Client: The target is an archaeal protein containing an ArnR1-like winged helix-turn-helix domain, and the binder is a nanobody.

Target sequence: MKVPQEKQKYRSKGRIFADILKAVQDEGKARTTHILYKSNLSHDRLSKYLINLEESGLLVRTEDGEKVLYEITDKGQRFIAEFKRMEAFADAFGLDI

Starting nanobody: EVQLVESGGGLVQPGGSLRLSCTTSTSIDDDTLLGWYRQAPGKQRELVASIFGKGNTKYADSMKGRFTISRDNARNTVFLEMNNLTTEDTAVYYCNAVFDGRIPSLNEYWGQGTQVTVSS

A model of the two together, with the target as the first chain:
């Protein structure tokens, strides 16, 4: 059963990555359910993005007993910063990316 | 295995109120993401409200101000108080719970649903 998770019509993959990373950064160490709550993604979609971010080195995952925590890496912080600069650049031309 | 049981649905007149309850078969805590969804005839299931932690809540725009989600962790229960109901609120309402767990599993569970009918 698919559940609609997004109120906005469109987000690029880059924006989705940045949103997840920002959610984790804001928490310092974030539980998966907290990320799910903040990201406006379905369970299935978030799971795929988290795997991708971990494999790319933008997040690290640690286990705390039965629970999992995510933390942003230096590489992930650079991604957010560069994405933010790219958005500002596009906005200066009246473009939304 | 986790089971979710909804109750409190029924027939109500426009302008009326209902309070839905959903009890989980296992303990819930502040790391459990709880929500209510609904599906009207011919439409896709949509988020109504969700709650995380100690009162972080979200509502779909059309429900904001009329519906209130709350939780009682000690009783393993999540609630949806619905006020000023209209015929457009007629739907099956589903409880959703996501428990924090190890990768790759997010433990997501759904109730069987409870019917809410708003009709004169």
């Amino acid at each position: 059963m698919k559940v609609p998770q997004e109120k906005q019509k469109y987000r690029s993959k880059g924006r989705i990555f940045a949103d997840i990373l920002k959610a984790v950064q804001d928490e310092g160490k974030a539980r998966t359910t907290h990320i799910l709550y903040k990201s406006n993604l379905s369970h299935d979609r978030l799971s795929k993005y988290l795997i991708n971010l971990e494999e790319s080195g933008l997040l690290v995952r640690t286990e705390d007993g039965e629970k999992v925590l995510y933390e942003i890496t230096d590489k992930g912080q650079r991604f957010i910063a560069e994405f933010k600069r790219m958005e500002a650049f596009a906005d200066a031309f009246g473009l939304d990316i | 295995e986790v089971q979710l049981v909804e109750s409190g649905g029924g027939l109500v007149q426009p302008g009326g109120s209902l309070r839905l309850s959903c009890t989980t078969s296992t303990s819930i805590d502040d790391d459990t993401l709880l929500g209510w969804y609904r599906q009207a005839p011919g439409k896709q299931r949509e988020l109504v409200a969700s709650i995380f932690g100690k009162g972080n809540t979200k509502y779909a725009d059309s429900m904001k101000g009329r519906f209130t989600i709350s939780r009682d962790n000690a009783r393993n229960t999540v609630f949806l108080e619905m006020n000023n109901l209209t015929t457009e609120d007629t739907a099956v309402y589903y409880c959703n719970a996501v428990f924090d767990g190890r990768i790759p599993s997010l433990n997501e569970y759904w109730g069987q649903g409870t019917q809410v009918t708003v009709s004169s």

Where does it sit?

Consultant: On a helical patch that includes the target's T33, H34, L36, Y37 and H43, with R31 and the stretch from R61 to V68 alongside. Numbering is sequential along each chain, with no antibody scheme. Every structure and binding effect here is predicted, and none is measured. Each mutant is compared with the parent sequence, the best design so far.

Client: Do L33S and G101N leave the nanobody's affinity intact?

Consultant: No, predicted affinity drops sharply. In CDR1, L33 rests against target L36 and Y37, while G101 in CDR3 only grazes target E66 and V68. The mutant has no reliable pose. Serine probably leaves that hydrophobic patch uncovered, though G101N may contribute.

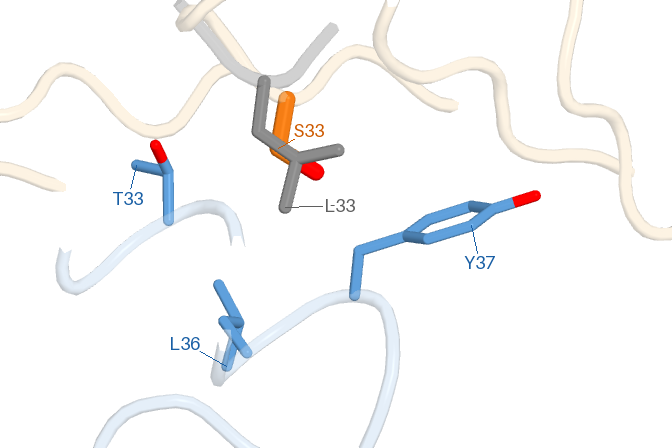
L33S beside target T33, L36 and Y37, with the old side chain gray, the new one orange and target residues blue. In every panel, a dashed line is a polar contact in that particular model; the text follows the consensus of the predictions, so the two can differ.

Client: Do F52I, I103V and S105G weaken or strengthen the grip?

Consultant: They strengthen the predicted grip, so this becomes the parent sequence. In CDR2, isoleucine covers target T33, H34 and Y37 as phenylalanine does, with less bulk. In CDR3, V103 gives up target R61 and G105 brushes target H43. Binder D31 gains a hydrogen bond to target H34, and binder R102 gains a salt bridge to target E63 and a backbone bond to E66. The credit cannot be divided.

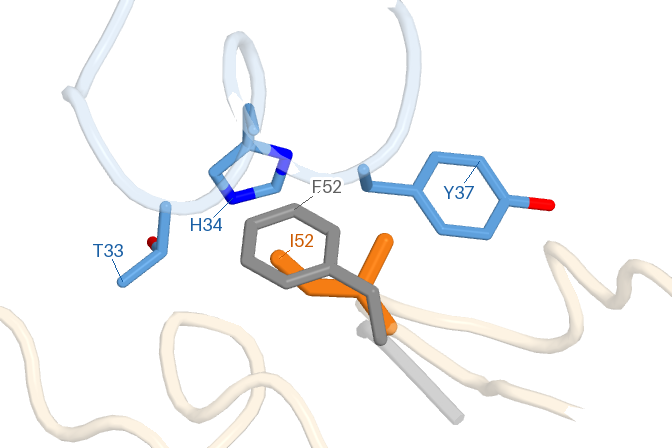
F52I with target T33, H34 and Y37.

Client: Choose one label for F99M with G101L: beneficial, detrimental or neutral.

Consultant: Detrimental, as predicted. Either side chain at CDR3 position 99 only skims target T33, and L101 loses glycine's light touch on target E66. Binder R102 also loses its backbone bond to E66, perhaps because the loop bends differently.

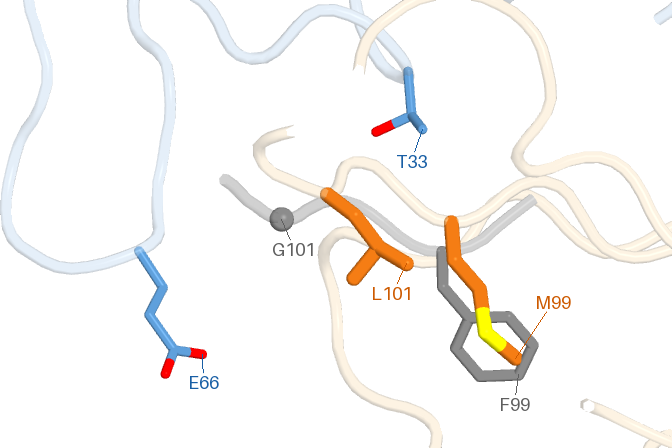
G101L and F99M with target T33 and E66.

Client: Does affinity survive K58E and G101A?

Consultant: No, computed affinity falls. K58 in CDR2 lies against target Y37 and hydrogen-bonds to its backbone and to target N40. Glutamate cannot donate those bonds and hardly reaches either residue. A101 adds little, and binder R102 loses its links to target E63 and G65.

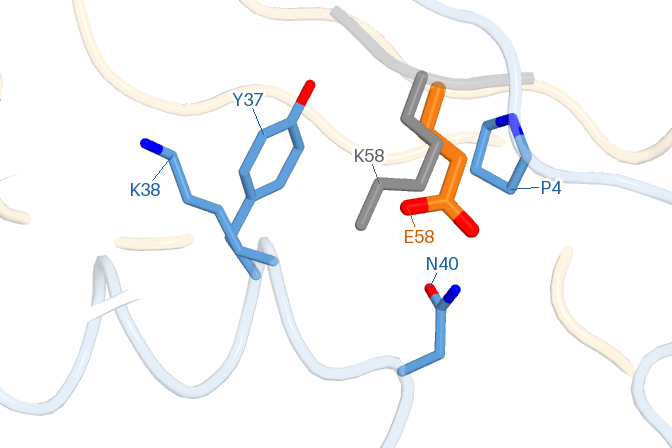
K58E with target P4, Y37, K38 and N40.

Client: Which way do K58M, G101K and L106D move the grip?

Consultant: They weaken it in the prediction. Methionine still lies against target Y37 but forfeits both hydrogen bonds, suggesting that lysine's amino group matters. K101 only grazes target E66, and D106 in CDR3 loses leucine's faint contact with target H43.

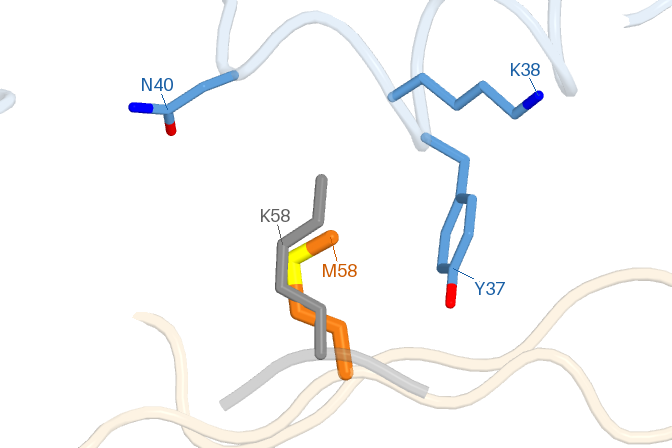
K58M with target Y37, K38 and N40.

Client: How would you label S50T with L106F?

Consultant: Predicted neutral, so the parent sequence stays. In CDR2, threonine skims target Y37 just as serine does. F106 makes fuller contact, with target T32, L36 and H43, but binder R102 loses its salt bridge to target E63. The two may cancel.

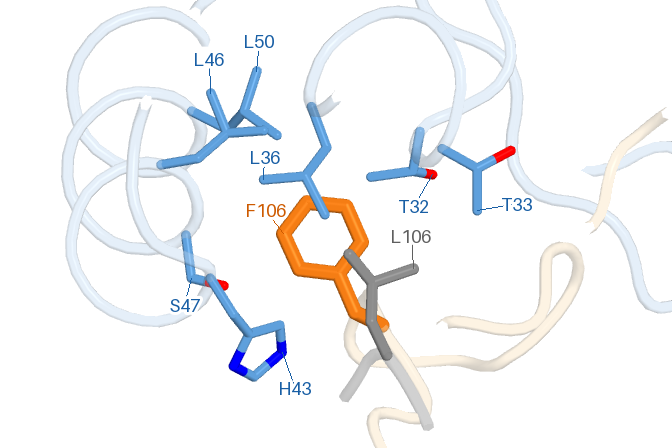
L106F with target residues including T32, L36 and H43.

Client: Is affinity intact after I52L, G101W and L106E?

Consultant: Yes, predicted affinity holds about level, and the parent sequence stays. Leucine keeps target H34 and Y37 but lets go of T33. W101 merely brushes target E66, and E106 finds no steady partner. A new salt bridge from binder D100 to target K67 may compensate.

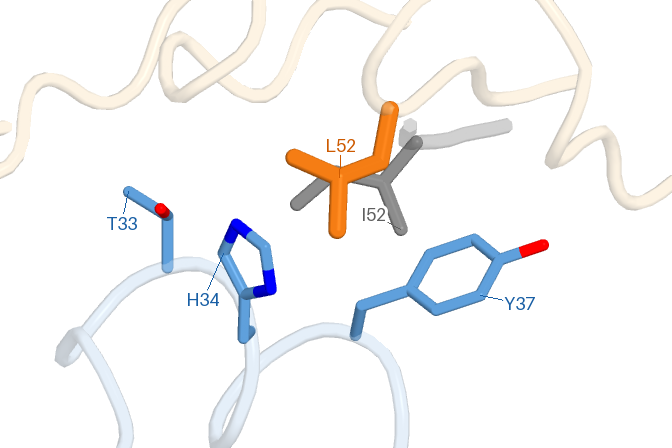
I52L with target T33, H34 and Y37.

Client: Is the grip weaker or stronger with F99N and R102S?

Consultant: Neither, the modelled grip is essentially unchanged, and neither mutation is kept. N99 still skims target T33, while S102 drops all of arginine's contacts with target E63, G65 and E66. New hydrogen bonds from binder D100 to target T32 and binder D30 to target H34 may offset that.

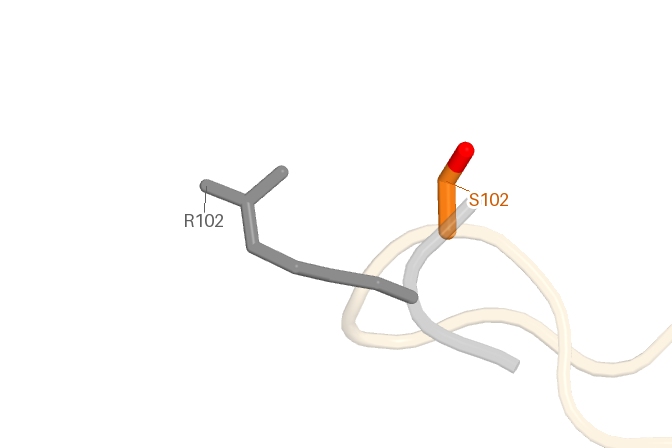
R102S, with the old binder laid onto the new pose and no target residue near enough to draw.

Client: What label fits I52N, K58V and R102K?

Consultant: Strongly detrimental by prediction, with no dependable pose. Asparagine puts a polar group where isoleucine covers target T33, H34 and Y37, and valine cannot make K58's hydrogen bonds. These seem likelier causes than K102, which keeps arginine's charge, but none is isolated.

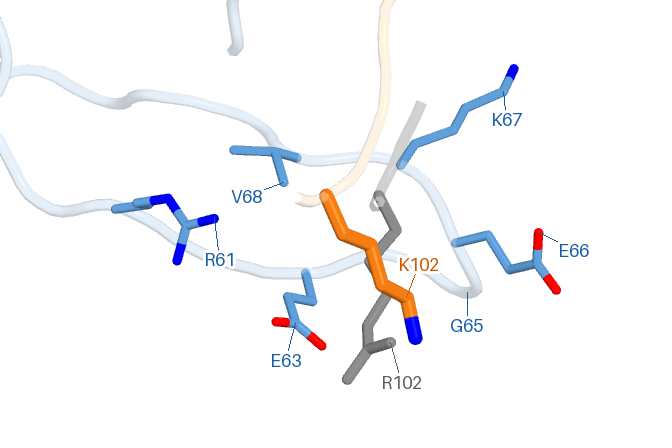
R102K with target residues including R61, E63, G65 and E66.

Client: Do I52Y and V98Y preserve affinity?

Consultant: No, expected affinity drops. Y52 meets the same target residues as isoleucine, while Y98 in CDR3 keeps target L36 and trades T33 for H43. Binder D31 loses its bond to target H34, and binder R102 its links to target E63 and G65. The larger rings may displace neighbouring loops.

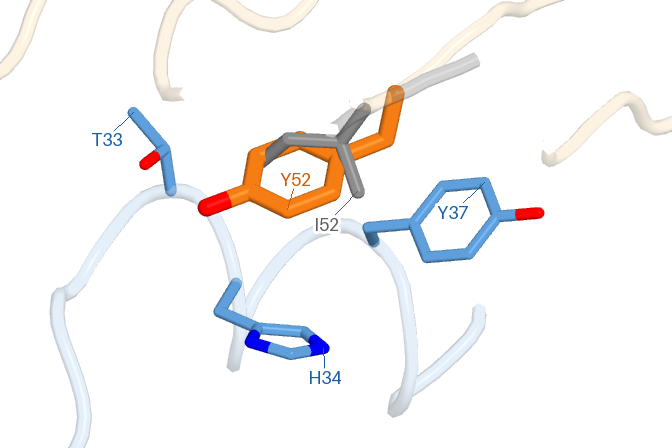
I52Y with target T33, H34 and Y37.

Client: Do S50I and V98E loosen or tighten the grip?

Consultant: They tighten the predicted grip greatly, making this the parent sequence. I50 presses on target Y37, which serine only skims. V98 rests on target T33 and L36, whereas E98 reaches target H43 and hydrogen-bonds to it, a natural pairing of carboxylate and histidine. Binder D100 gains bonds to the backbone of target T32 and T33, and binder D30 one to target H34, though binder R102 loses its backbone bond to target E66.

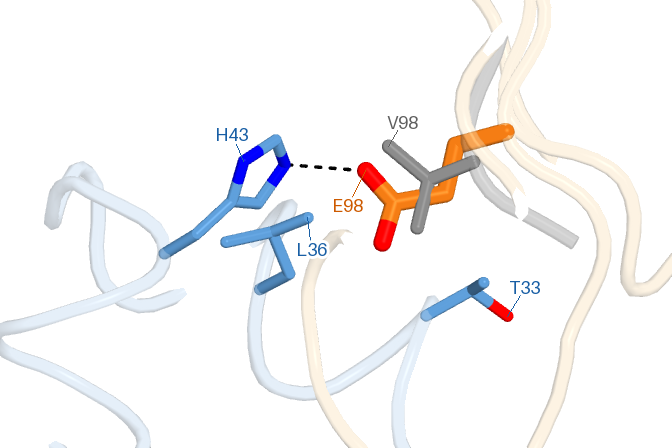
V98E with target T33, L36 and H43.

Client: Beneficial, detrimental or neutral: I52F with N56Q?

Consultant: Predicted to be very detrimental. Both CDR2 positions touch target Y37 in the parent sequence, and the mutant has no credible pose. Phenylalanine fits in the starting design, so it may be crowded by its new neighbours, such as binder I50.

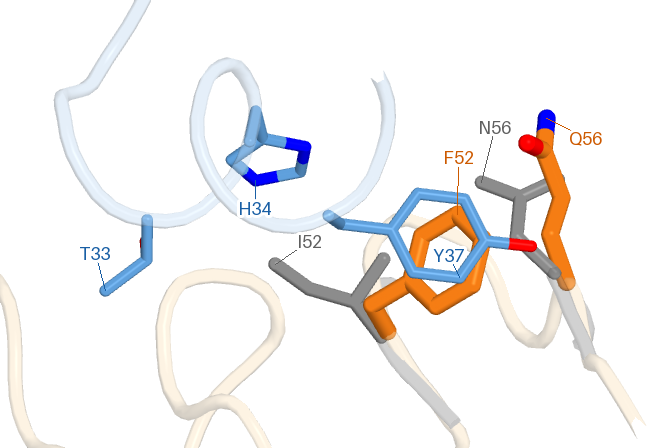
I52F and N56Q by target T33, H34 and Y37, with the mutant laid onto the earlier design's pose.

Client: Does affinity hold with I52F and V103I?

Consultant: No, computed affinity falls steeply. F52 still touches target T33, H34 and Y37, but the pose shifts. Binder D30 and D31 lose their bonds to target H34, and binder T57 its bond to target Y37. I103 loses valine's light contact with target T32 and S47. Restoring these two starting residues apparently unseats this parent sequence.

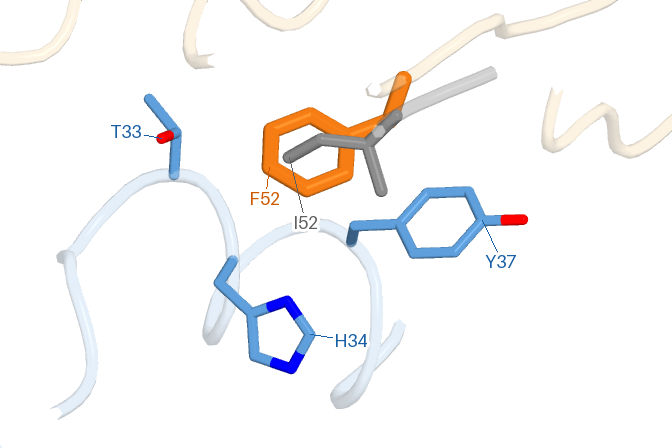
I52F with target T33, H34 and Y37.

Client: What do R102N and G105N do to the grip?

Consultant: They weaken it greatly in the model. N102 keeps target V68 and escapes the like charge of target R61, but loses the E63 salt bridge. N105 leaves target H43, and binder D100 loses its bonds to target T33. Since an earlier mutant tolerates losing this arginine, replacing the flexible glycine may matter too.

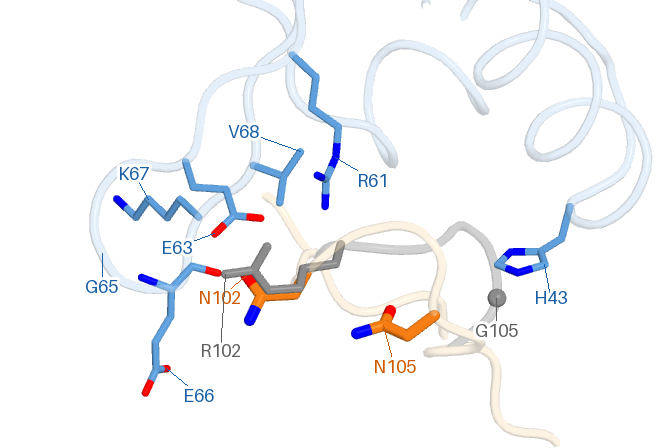
R102N and G105N with target residues including H43, R61, E63 and V68.

Client: Choose a label for I52F, N56Q and V103I together.

Consultant: Strongly detrimental, as computed. No trustworthy pose remains, so the contacts around target Y37 cannot be compared. F52 is common to all three mutants combining these mutations, which makes it the main suspect without proving it.

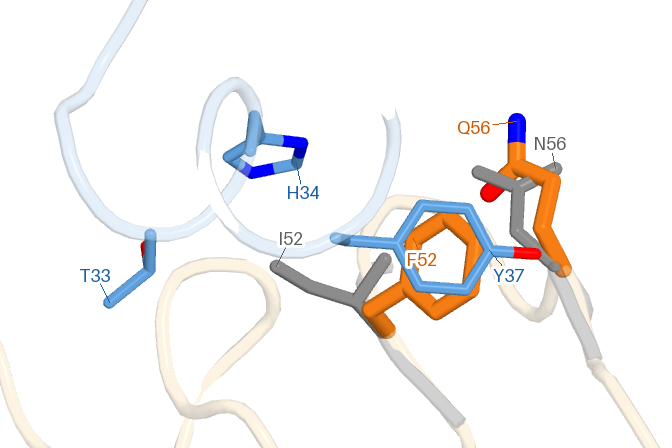
I52F and N56Q near target T33, H34 and Y37, with the mutant placed on the earlier design's pose.

Client: Do R102N, V103Y and G105R leave affinity intact?

Consultant: No, predicted affinity drops heavily. Y103 reaches target I51, E54, R61 and V68, hydrogen-bonding to E54. But N102 lacks the salt bridge to target E63, R105 only brushes target H43 and S47, and binder G101 loses its backbone bond to target T32. The extra contacts may come at the cost of CDR3's fit.

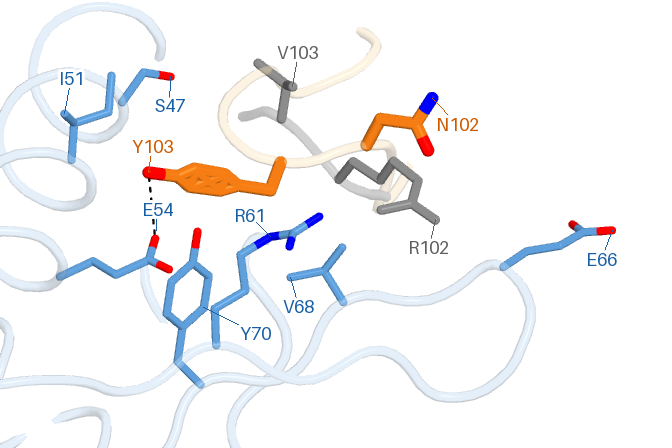
R102N and V103Y with target residues including I51, E54, R61 and V68.

Client: Do L33E and T57K weaken or strengthen the grip?

Consultant: They weaken the expected grip severely. The nanobody adopts a different pose, where E33 forms salt bridges with target K13 and K48 instead of covering L36 and Y37. K57 in CDR2 loses threonine's backbone bond to target Y37. As with serine, a polar residue at binder position 33 seems ill suited to that patch.

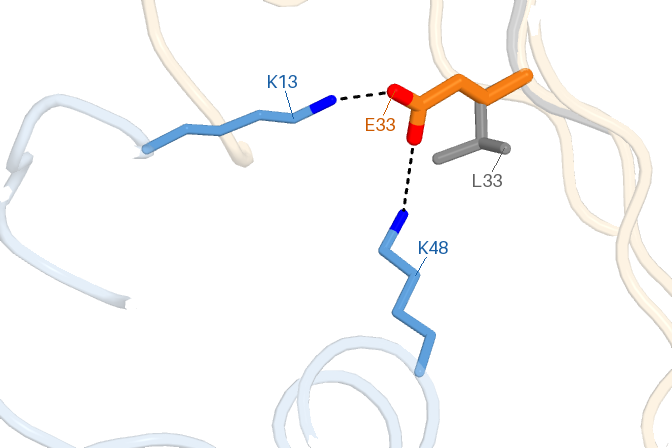
L33E with target K13 and K48, the old binder laid onto the new pose.

Client: Which label goes with I50S and N56Q?

Consultant: Beneficial, by prediction, and both are kept. S50 only skims target Y37, while Q56 lies against it as asparagine does. The nanobody's own framework Y37 gains contact with target V3. These contacts do not clearly explain the gain, but I50 appears dispensable, pointing to E98 as the likelier source of the earlier improvement.

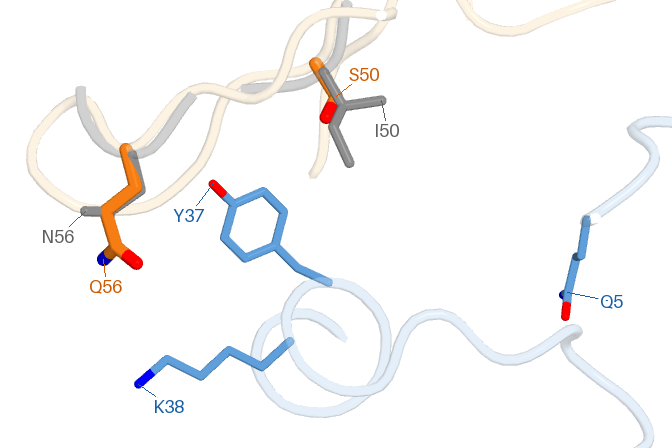
N56Q and I50S with target Q5, Y37 and K38.

Client: Which design is best overall?

Consultant: That last mutant, carrying F52I, N56Q, V98E, I103V and S105G. Its modelled interface is confident, and it is predicted to bind far better than the start.

Final nanobody: EVQLVESGGGLVQPGGSLRLSCTTSTSIDDDTLLGWYRQAPGKQRELVASIIGKGQTKYADSMKGRFTISRDNARNTVFLEMNNLTTEDTAVYYCNAEFDGRVPGLNEYWGQGTQVTVSS

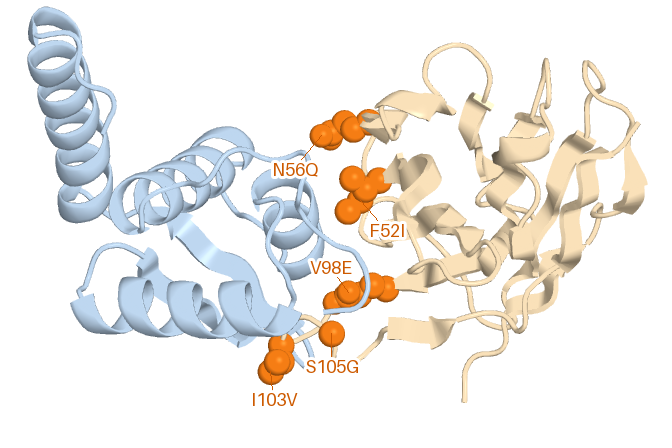
The final complex, with the target pale blue, the binder pale orange and side chains that differ from the start as orange spheres.

Client: What does this target want from a binder?

Consultant: The predictions favor a close fit around target Y37: hydrophobic leucine at binder position 33, an aliphatic residue such as isoleucine at 52, a backbone bond from 57 and lysine's hydrogen-bond donor at 58. They favor acidic partners nearby, with binder E98 meeting target H43, and binder D31 and D100 pairing with target R31. In CDR3 they favor small V103 and G105 flanking P104, which lies against target T32, H43, L46 and S47. Binder R102 pairs with target E63, though it is not always essential, and position 106 is fairly tolerant.

Most mutations come in groups, so individual effects remain inferences. The predictions argue against polar residues at binder positions 33 and 52, aromatic bulk at 52, losing lysine at 58, and replacing R102 and G105 together.